# Side-chain substitutions in a minibinder against BolA

The binder covers a surface of BolA, a DNA-binding transcriptional regulator from Haemophilus influenzae, that runs from a helix bearing basic, polar and hydrophobic side chains to a strand flanked by histidine-rich loops. All structures and binding outcomes here are computed, and none has been tested by experiment.

Target sequence: MSIQQIIEQKIQKEFQPHFLAIENESHLHHSNRGSESHFKCVIVSADFKNIRKVQRHQRIYQLLNEELNHSIHALALHLFTPEEWKAQNETVPHSTKCAGIGR

Starting binder, 88 residues: SAEEDHRIIKGFMEREARNFDELLTPEERAVVKEILERAEEAGADVERQRELLEFAKRKYRETPPSEPFFKELLALFISLVETFLDDQ

Co-folded model of the target and the binder:
């Protein structure tokens, strides 16, 4: 089972999200030896209601602790309630992360 | 509390620094050490964390594409500090 499939299964089981998108971003690095090392996750779950953004991150890092210790170099997280997601027209500005990197 | 959130974010920054340590030059490690020290000294102080964010962004912009691991670590630090600041 791939690292992406493991991440997906753990998130589905823990959060039963309204929306889940996982992208393998390993190819965006200068390594010619791509692997399942870099992921972007968009998770929309009612379970995030009334939880501060830092604590949402903490819950994901705790859930994926084994993968972060042994397989994943970078995990970019976009964590929303359904209400927050709808307020953003159900989009993640790809350039927000790239803008922080590319500016 | 803001103090607890800061401890959480600092812990994640330290974790990412450990993950990248062997991929960095000694000079890059020195910058990472400075960022972590400033994050600790700033604590939950929003203005000092904003100053740290701008420092990390400047280091990111100054880092050439030939140093992709250092740029990636800086991007992770920027994202983590922004997450802390977004809750403030």
């Amino acid at each position: 089972m791939s690292i992406q499939q493991i991440i997906e299964q753990k998130i589905q089981k823990e959060f039963q999200p309204h929306f889940l998108a996982i992208e393998n971003e390993s190819h965006l690095h200068h390594s010619n030896r791509g692997s399942e090392s870099h992921f972007k996750c968009v998770i929309v779950s009612a379970d995030f209601k009334n939880i501060r953004k830092v604590q949402r991150h903490q819950r994901i890092y705790q859930l994926l602790n084994e993968e972060l210790n042994h397989s994943i170099h970078a995990l970019a997280l976009h964590l929303f309630t359904p209400e927050e997601w709808k307020a953003q027209n159900e989009t993640v500005p790809h350039s927000t992360k790239c803008a922080g990197i590319g500016r | 509390s803001a103090e607890e959130d800061h401890r959480i974010i600092k812990g994640f920054m330290e974790r990412e620094a450990r993950n990248f340590d062997e991929l960095l030059t000694p000079e890059e490690r020195a910058v990472v050490k400075e960022i972590l020290e400033r994050a600790e000294e700033a604590g939950a102080d929003v203005e000092r964390q904003r100053e740290l964010l701008e420092f990390a962004k400047r280091k990111y912009r100054e880092t050439p594409p030939s140093e992709p691991f250092f740029k990636e670590l800086l991007a992770l630090f920027i994202s983590l500090v922004e997450t802390f600041l977004d809750d403030q």

Binder helices 1 and 4 supply most of the starting interface. Each variant is made from the best design so far and compared with it, and its substitutions are carried forward only where stated.

## The target helix and its flanking loops

In variant 1, changing phenylalanine 12 to leucine and threonine 83 to valine is predicted to make the binder superior to the start. Leu12, in helix 1, keeps target His57 and Tyr61 but releases Gln58. Val83, in helix 4, meets target Lys53, Val54 and His57 as threonine did, with a methyl replacing the hydroxyl. That may suit the nonpolar Val54, although neither substitution is isolated. Both are carried forward.

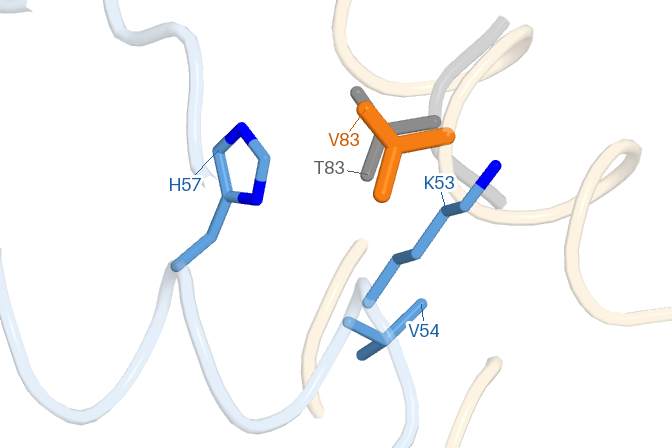
Threonine 83 to valine beside target Lys53, Val54 and His57, with the old side chain gray, the new one orange and target residues blue. Each close-up shows one of several predicted models, with close polar atoms joined by dashes; the text follows the consensus of the predictions, so the two can differ.

Variant 2, proline 68 to lysine with valine 83 to isoleucine, makes for a worse predicted binder. In helix 4, Pro68 rests against target His30, which lysine only grazes. Isoleucine adds a carbon but reaches the same partners as valine. Elsewhere, binder Arg15 loses its hydrogen bond to the backbone of target Asn65.

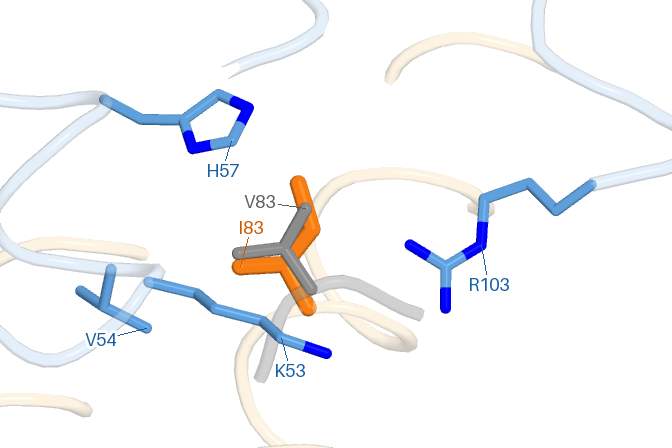
Valine 83 to isoleucine, with target Lys53, Val54, His57 and Arg103.

In variant 3, leucine 12 to proline with phenylalanine 69 to asparagine is about neutral for modelled binding. Pro12 keeps target Tyr61 but loses His57, and position 69 remains peripheral. The binder shifts, and its Glu16 gains a hydrogen bond to the backbone of target Leu75. Proline usually disrupts helices, so new contacts may be offsetting a cost.

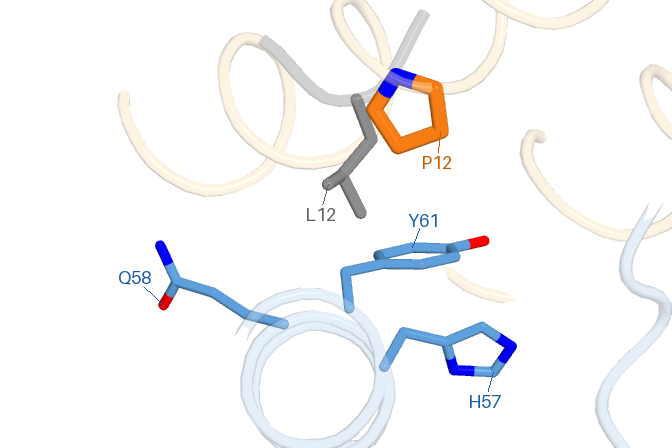
Leucine 12 to proline, with target His57, Gln58 and Tyr61.

With serine 1 to tyrosine, valine 83 to tyrosine and aspartate 87 to glutamate introduced in variant 4, predicted affinity falls sharply. The binder can no longer be placed reliably, so its new contacts are unknown. Asp87 had hydrogen-bonded to the backbone of target Lys53 and Val54, which Val83 also contacts. Two larger side chains may overcrowd this spot.

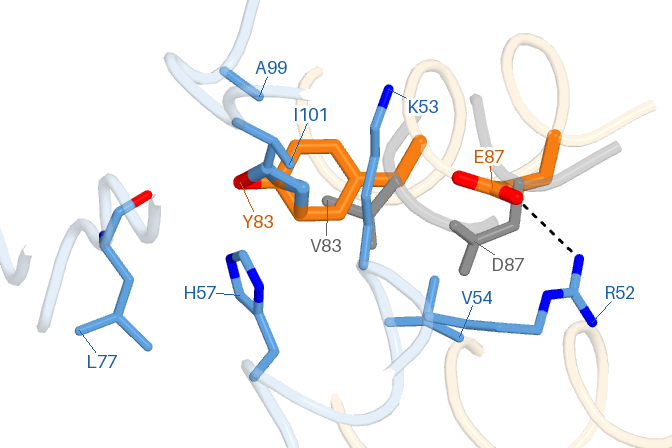
Valine 83 to tyrosine and aspartate 87 to glutamate, with target Arg52, Lys53, Val54 and His57.

Upon changing arginine 15 to glutamate, phenylalanine 20 to arginine and glutamate 28 to glycine in variant 5, the complex is expected to form less readily. Arg15 lies against target Tyr61 and hydrogen-bonds to Asn65 and Asn69, whereas Glu15 holds only Asn65. Position 20, also in helix 1, trades packing against target His73 for hydrogen bonds to the backbone of Ile72 and His73, and the binder moves. Position 28, in helix 2, makes no lasting contact.

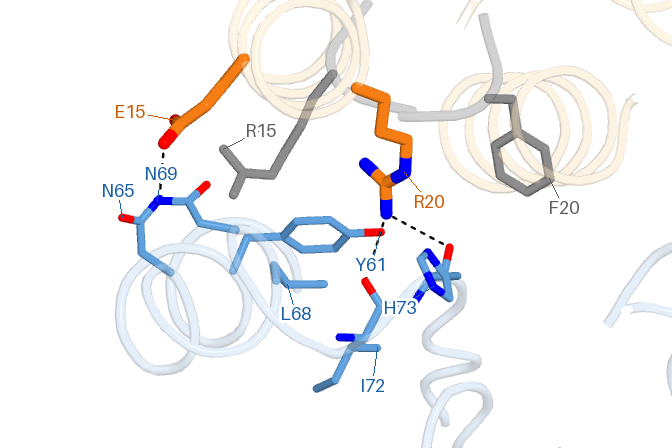
Arginine 15 to glutamate and phenylalanine 20 to arginine, with target Tyr61, Asn65, Asn69 and His73.

In variant 6, arginine 15 to glutamine with phenylalanine 20 to arginine is predicted to leave the binder far inferior to the best design so far. Gln15 scarcely reaches target Asn65, and Arg20 leaves target His73 for the backbone of Leu68. As the binder shifts, its Leu12 and Glu16 lose contacts with target Tyr61, suggesting a disturbance along helix 1.

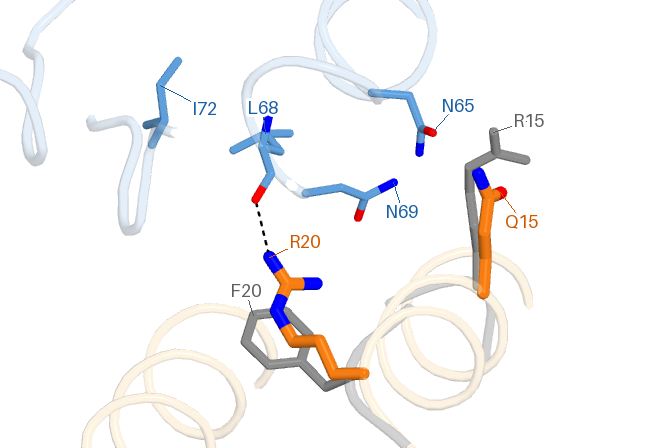
Arginine 15 to glutamine and phenylalanine 20 to arginine near target Asn65 and Leu68, with the old binder overlaid on the new pose.

## The target helix and C-terminal tail

Variant 7, aspartate 5 to valine with arginine 61 to glutamine, makes for a much worse predicted binder, with no dependable placement on the target. Asp5, in helix 1, had formed a salt bridge with target Arg52, which valine cannot do. Arg61, in helix 3, had rested against target Arg103. Either loss could matter.

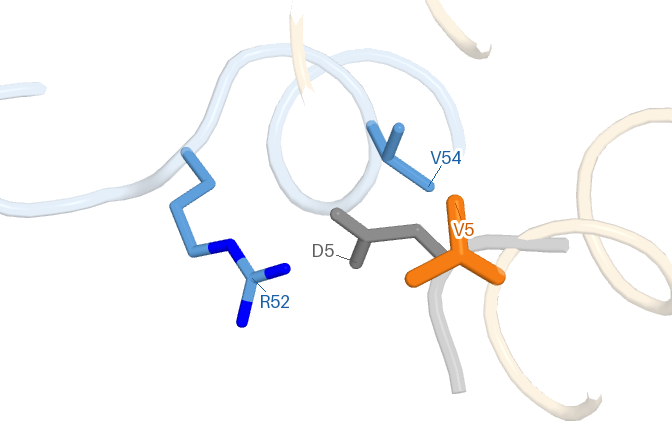
Aspartate 5 to valine, with target Arg52 and Val54.

In variant 8, combining tyrosine 60 to aspartate, phenylalanine 69 to serine and phenylalanine 84 to isoleucine is strongly unfavorable for modelled binding. The Tyr60 ring in helix 3 covers target Cys98 and Ile101, while aspartate only brushes Cys98, plausibly a poor match for these nonpolar partners. Position 69 loses its faint contacts, and Ile84 settles against target Val54 without rescuing the design.

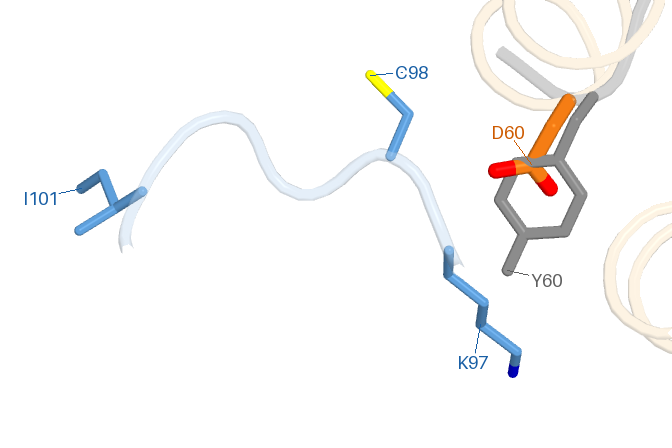
Tyrosine 60 to aspartate, with target Lys97, Cys98 and Ile101.

With leucine 12 to isoleucine, proline 68 to glutamate and valine 83 to threonine in variant 9, computed affinity falls. Ile12 keeps leucine's partners, and Glu68 gains a hydrogen bond to the backbone of target His30. However, the more polar Thr83 loses target His57, and binder Asp86 loses its salt bridge to target Lys53, which may outweigh that gain.

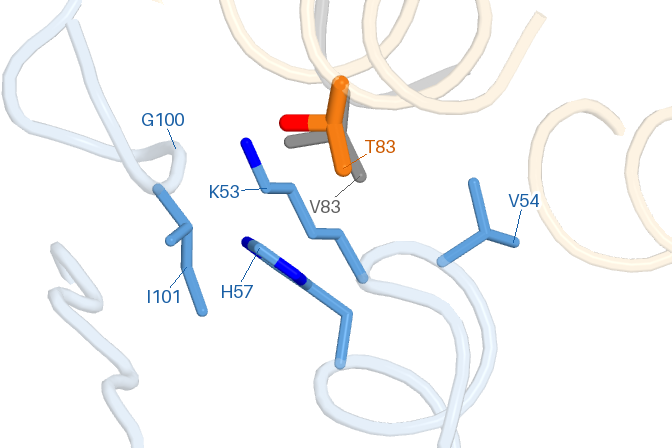
Valine 83 to threonine, with target Lys53, Val54 and His57.

## Around target Tyr61 and His73

Upon changing phenylalanine 20 to arginine and lysine 71 to arginine in variant 10, the complex is expected to form far less readily. Arg20 abandons target His73 to hydrogen-bond with Leu68 and Asn69, and Arg71 gains a bond to target His30. The binder shifts, pulling its Leu12 off target His57 and Tyr61. The added polar contacts apparently cannot replace the lost packing.

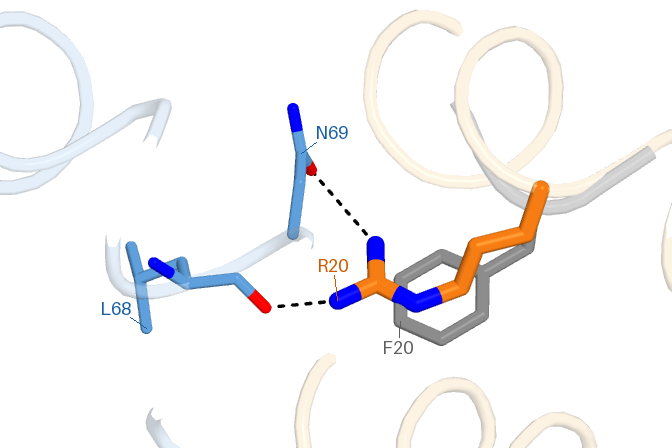
Phenylalanine 20 to arginine near target Leu68 and Asn69, with the old binder overlaid on the new pose.

In variant 11, leucine 12 to phenylalanine with aspartate 86 to tyrosine is predicted to make the binder far inferior. Phe12 regains target Gln58, but binder Glu16 loses its hydrogen bond to target Tyr61. Tyr86, in helix 4, still lies against target Lys53 but has no charge to pair with it. Either substitution may contribute.

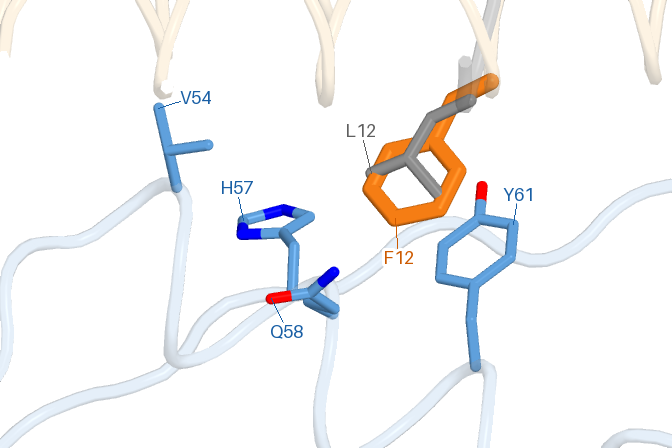
Leucine 12 to phenylalanine, with target Val54, His57, Gln58 and Tyr61.

Variant 12, with serine 1 to tryptophan, leucine 12 to valine and arginine 61 to glutamine, makes for a much worse predicted binder. Trp1, like serine, only skims target Arg52. The shorter Val12 keeps target Tyr61 but misses His57, and Gln61 gives up target Arg103, so packing thins at separate sites.

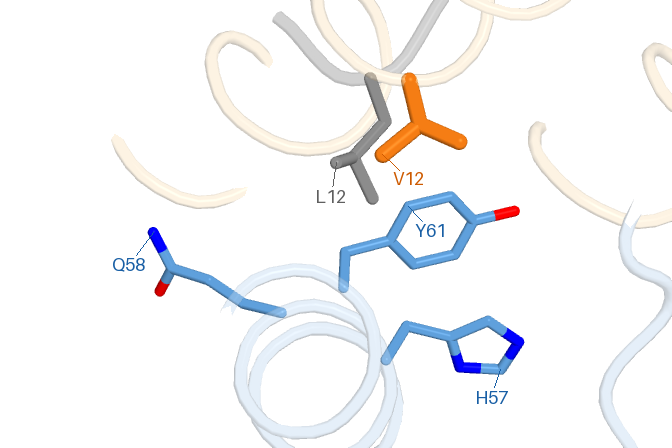
Leucine 12 to valine, with target His57, Gln58 and Tyr61.

In variant 13, glutamate 4 to alanine with glutamate 16 to methionine is slightly unfavorable for modelled binding. Position 4 loses only a marginal contact with target Arg52. Met16 preserves packing against target Tyr61 but lacks the carboxylate that hydrogen-bonded to it, which may explain the small cost.

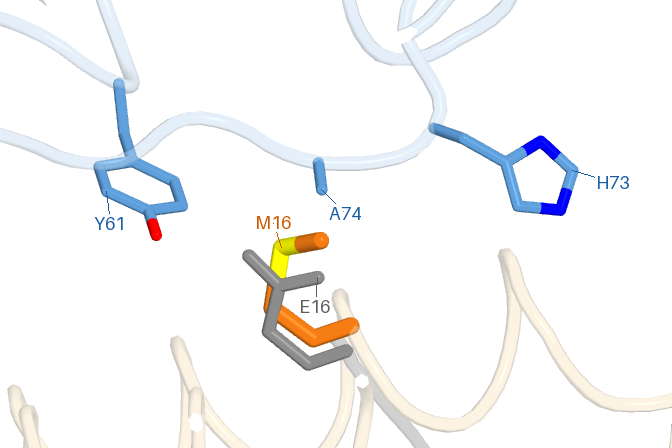
Glutamate 16 to methionine, with target Tyr61, His73 and Ala74.

With phenylalanine 20 to methionine, proline 68 to lysine and phenylalanine 84 to tyrosine in variant 14, predicted affinity rises slightly. Position 20 moves from target His73 to Ala74, while binder Leu23 takes up His73, so flexible methionine may keep this patch under nonpolar cover. Lys68 meets target His29 instead of His30, and position 84 still hardly reaches target Val54. Their separate effects are unknown, and all three are carried forward.

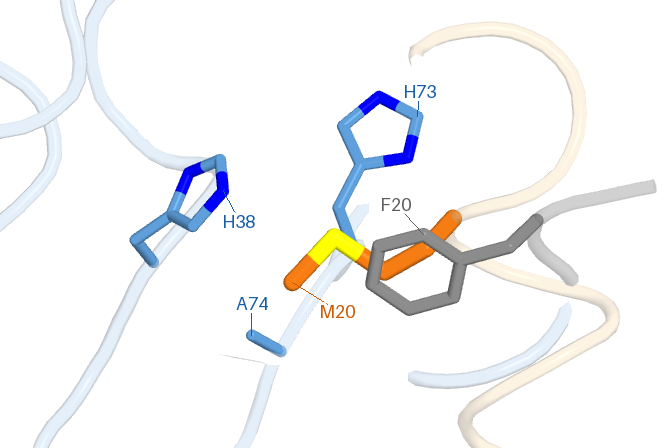
Phenylalanine 20 to methionine, with target His38, His73 and Ala74.

## Between the target's helix and strands

Upon changing glutamate 4 to tryptophan, asparagine 19 to tyrosine and leucine 76 to tyrosine in variant 15, the complex is expected to form far less readily. Trp4 finds no stable partner, and Tyr19 loses asparagine's hydrogen bond to the backbone of target Ile72. In helix 4, Leu76 had covered target Ala74 and Ala76, whereas tyrosine hydrogen-bonds to target Tyr61. The binder shifts, perhaps to accommodate the rings.

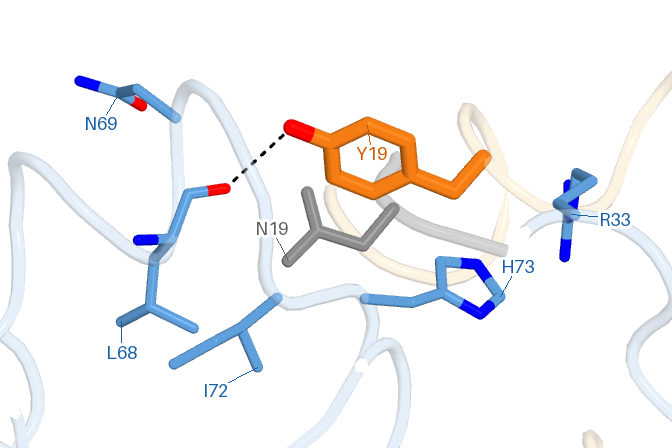
Asparagine 19 to tyrosine, with target Arg33, Leu68, Ile72 and His73.

In variant 16, glutamate 16 to leucine with glutamate 72 to aspartate is predicted to make the binder inferior. Leu16 cannot reproduce glutamate's hydrogen bonds to target Tyr61 and the Leu75 backbone. Asp72, in helix 4, keeps target His38 but loses His29 and Ala74, consistent with its shorter reach. The binder also changes position.

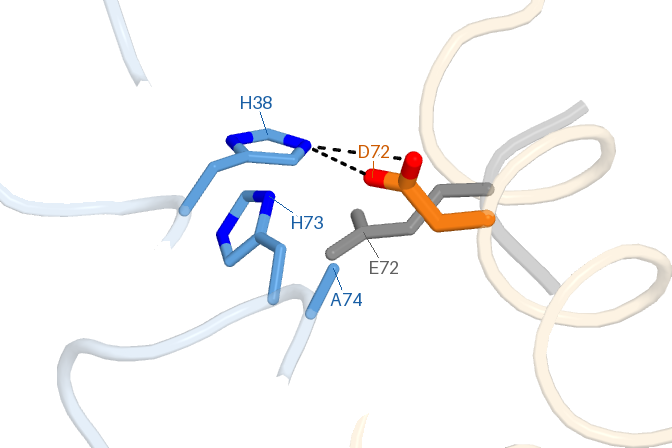
Glutamate 72 to aspartate near target His38, His73 and Ala74, with the old binder overlaid on the new pose.

Variant 17, glutamate 4 to arginine with leucine 12 to methionine, makes for a better predicted binder. Met12 keeps target His57 and Tyr61 and adds Gln58, while position 4 stays at the fringe. Phenylalanine reaches the same partners, so any advantage of methionine may lie in its flexible fit, although Arg4 could also contribute. Both substitutions are carried forward.

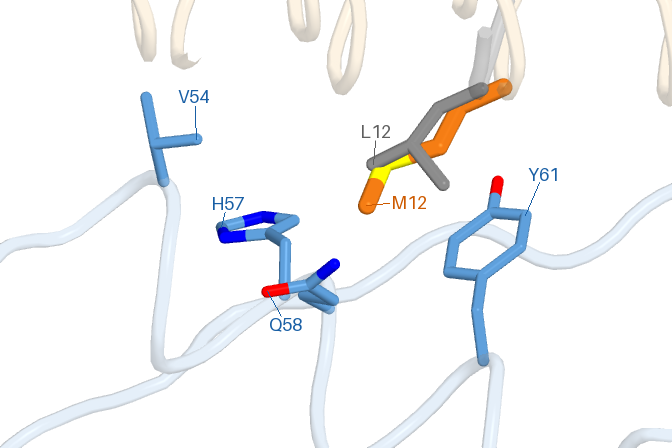
Leucine 12 to methionine, with target Val54, His57, Gln58 and Tyr61.

In variant 18, combining arginine 15 to glutamine, lysine 68 to proline and alanine 75 to glutamine is roughly neutral for modelled binding. Gln15 keeps target Asn69 but loses Tyr61 and Asn65, and position 68 loses its packing, by now against target His27. Unlike alanine, Gln75 reaches the target's tail and hydrogen-bonds to the backbone of Ser95 and Thr96, possibly balancing those losses.

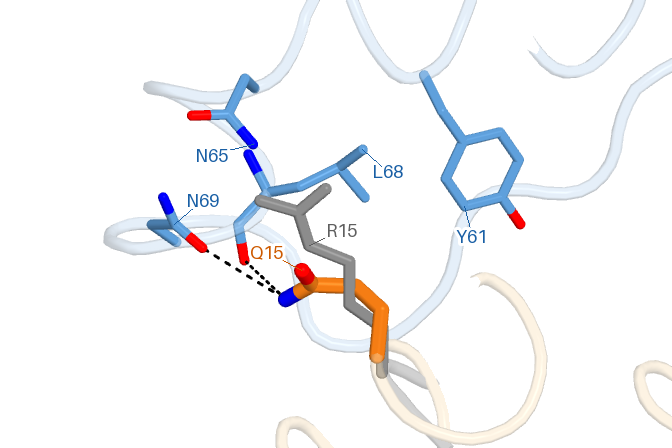
Arginine 15 to glutamine, with target Tyr61, Asn65, Leu68 and Asn69.

With glutamate 16 to leucine, phenylalanine 69 to isoleucine and leucine 76 to methionine in variant 19, computed affinity falls. Leu16 again forfeits the hydrogen bonds to target Tyr61 and Leu75. Phe69 has come to lie among target His27, His30 and His38, ring contacts that isoleucine largely loses. Met76 keeps target Ala74 and exchanges Ala76 for Leu75.

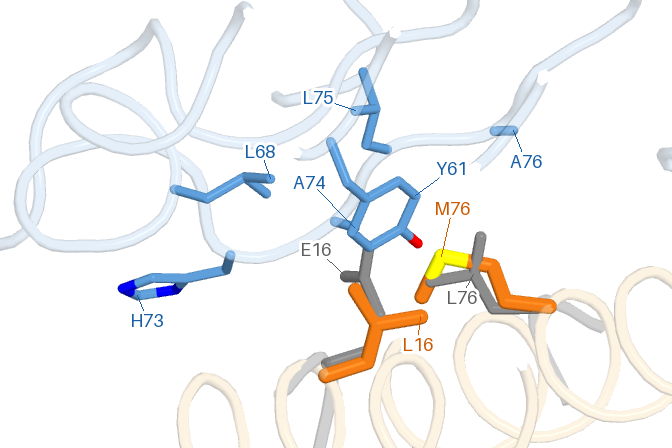
Glutamate 16 to leucine and leucine 76 to methionine, with target Tyr61, Ala74, Leu75 and Ala76.

## The whole interface

The best design overall is variant 17, which is predicted to bind far better than the start and differs from it by Arg4, Met12, Met20, Lys68, Val83 and Tyr84.

Final binder: SAERDHRIIKGMMEREARNMDELLTPEERAVVKEILERAEEAGADVERQRELLEFAKRKYRETPPSEKFFKELLALFISLVEVYLDDQ

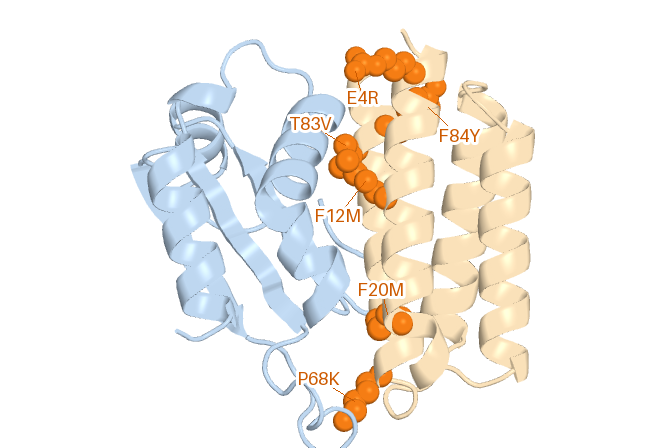
The final complex, with the target pale blue, the binder pale orange and side chains that differ from the start as orange spheres.

Against this target, the predictions favor moderately sized nonpolar side chains: methionine at binder position 12 against target His57, Gln58 and Tyr61, methionine at 20 against His38 and His73, leucine at 76 over Ala74 and Ala76, and valine at 83 beside Val54. They also favor keeping aromatic rings at binder positions 60 and 69.

Around this packing, the favored designs retain acids with specific partners. Binder Asp5 and Asp86 pair with target Arg52 and Lys53, binder Asp87 engages the nearby backbone, and binder Glu16 and Glu72 reach target Tyr61 and His38. Binder Arg15 and Asn19 add hydrogen bonds at the far end of the target helix, though Arg15 appears replaceable when other contacts compensate.

The predictions disfavor arginine at binder position 20, nonpolar replacements for Glu16, and tyrosine at 19, 76, 83 or 86. Because every variant combines substitutions, these preferences are inferences, best supported where a pattern recurs, as at positions 16 and 20.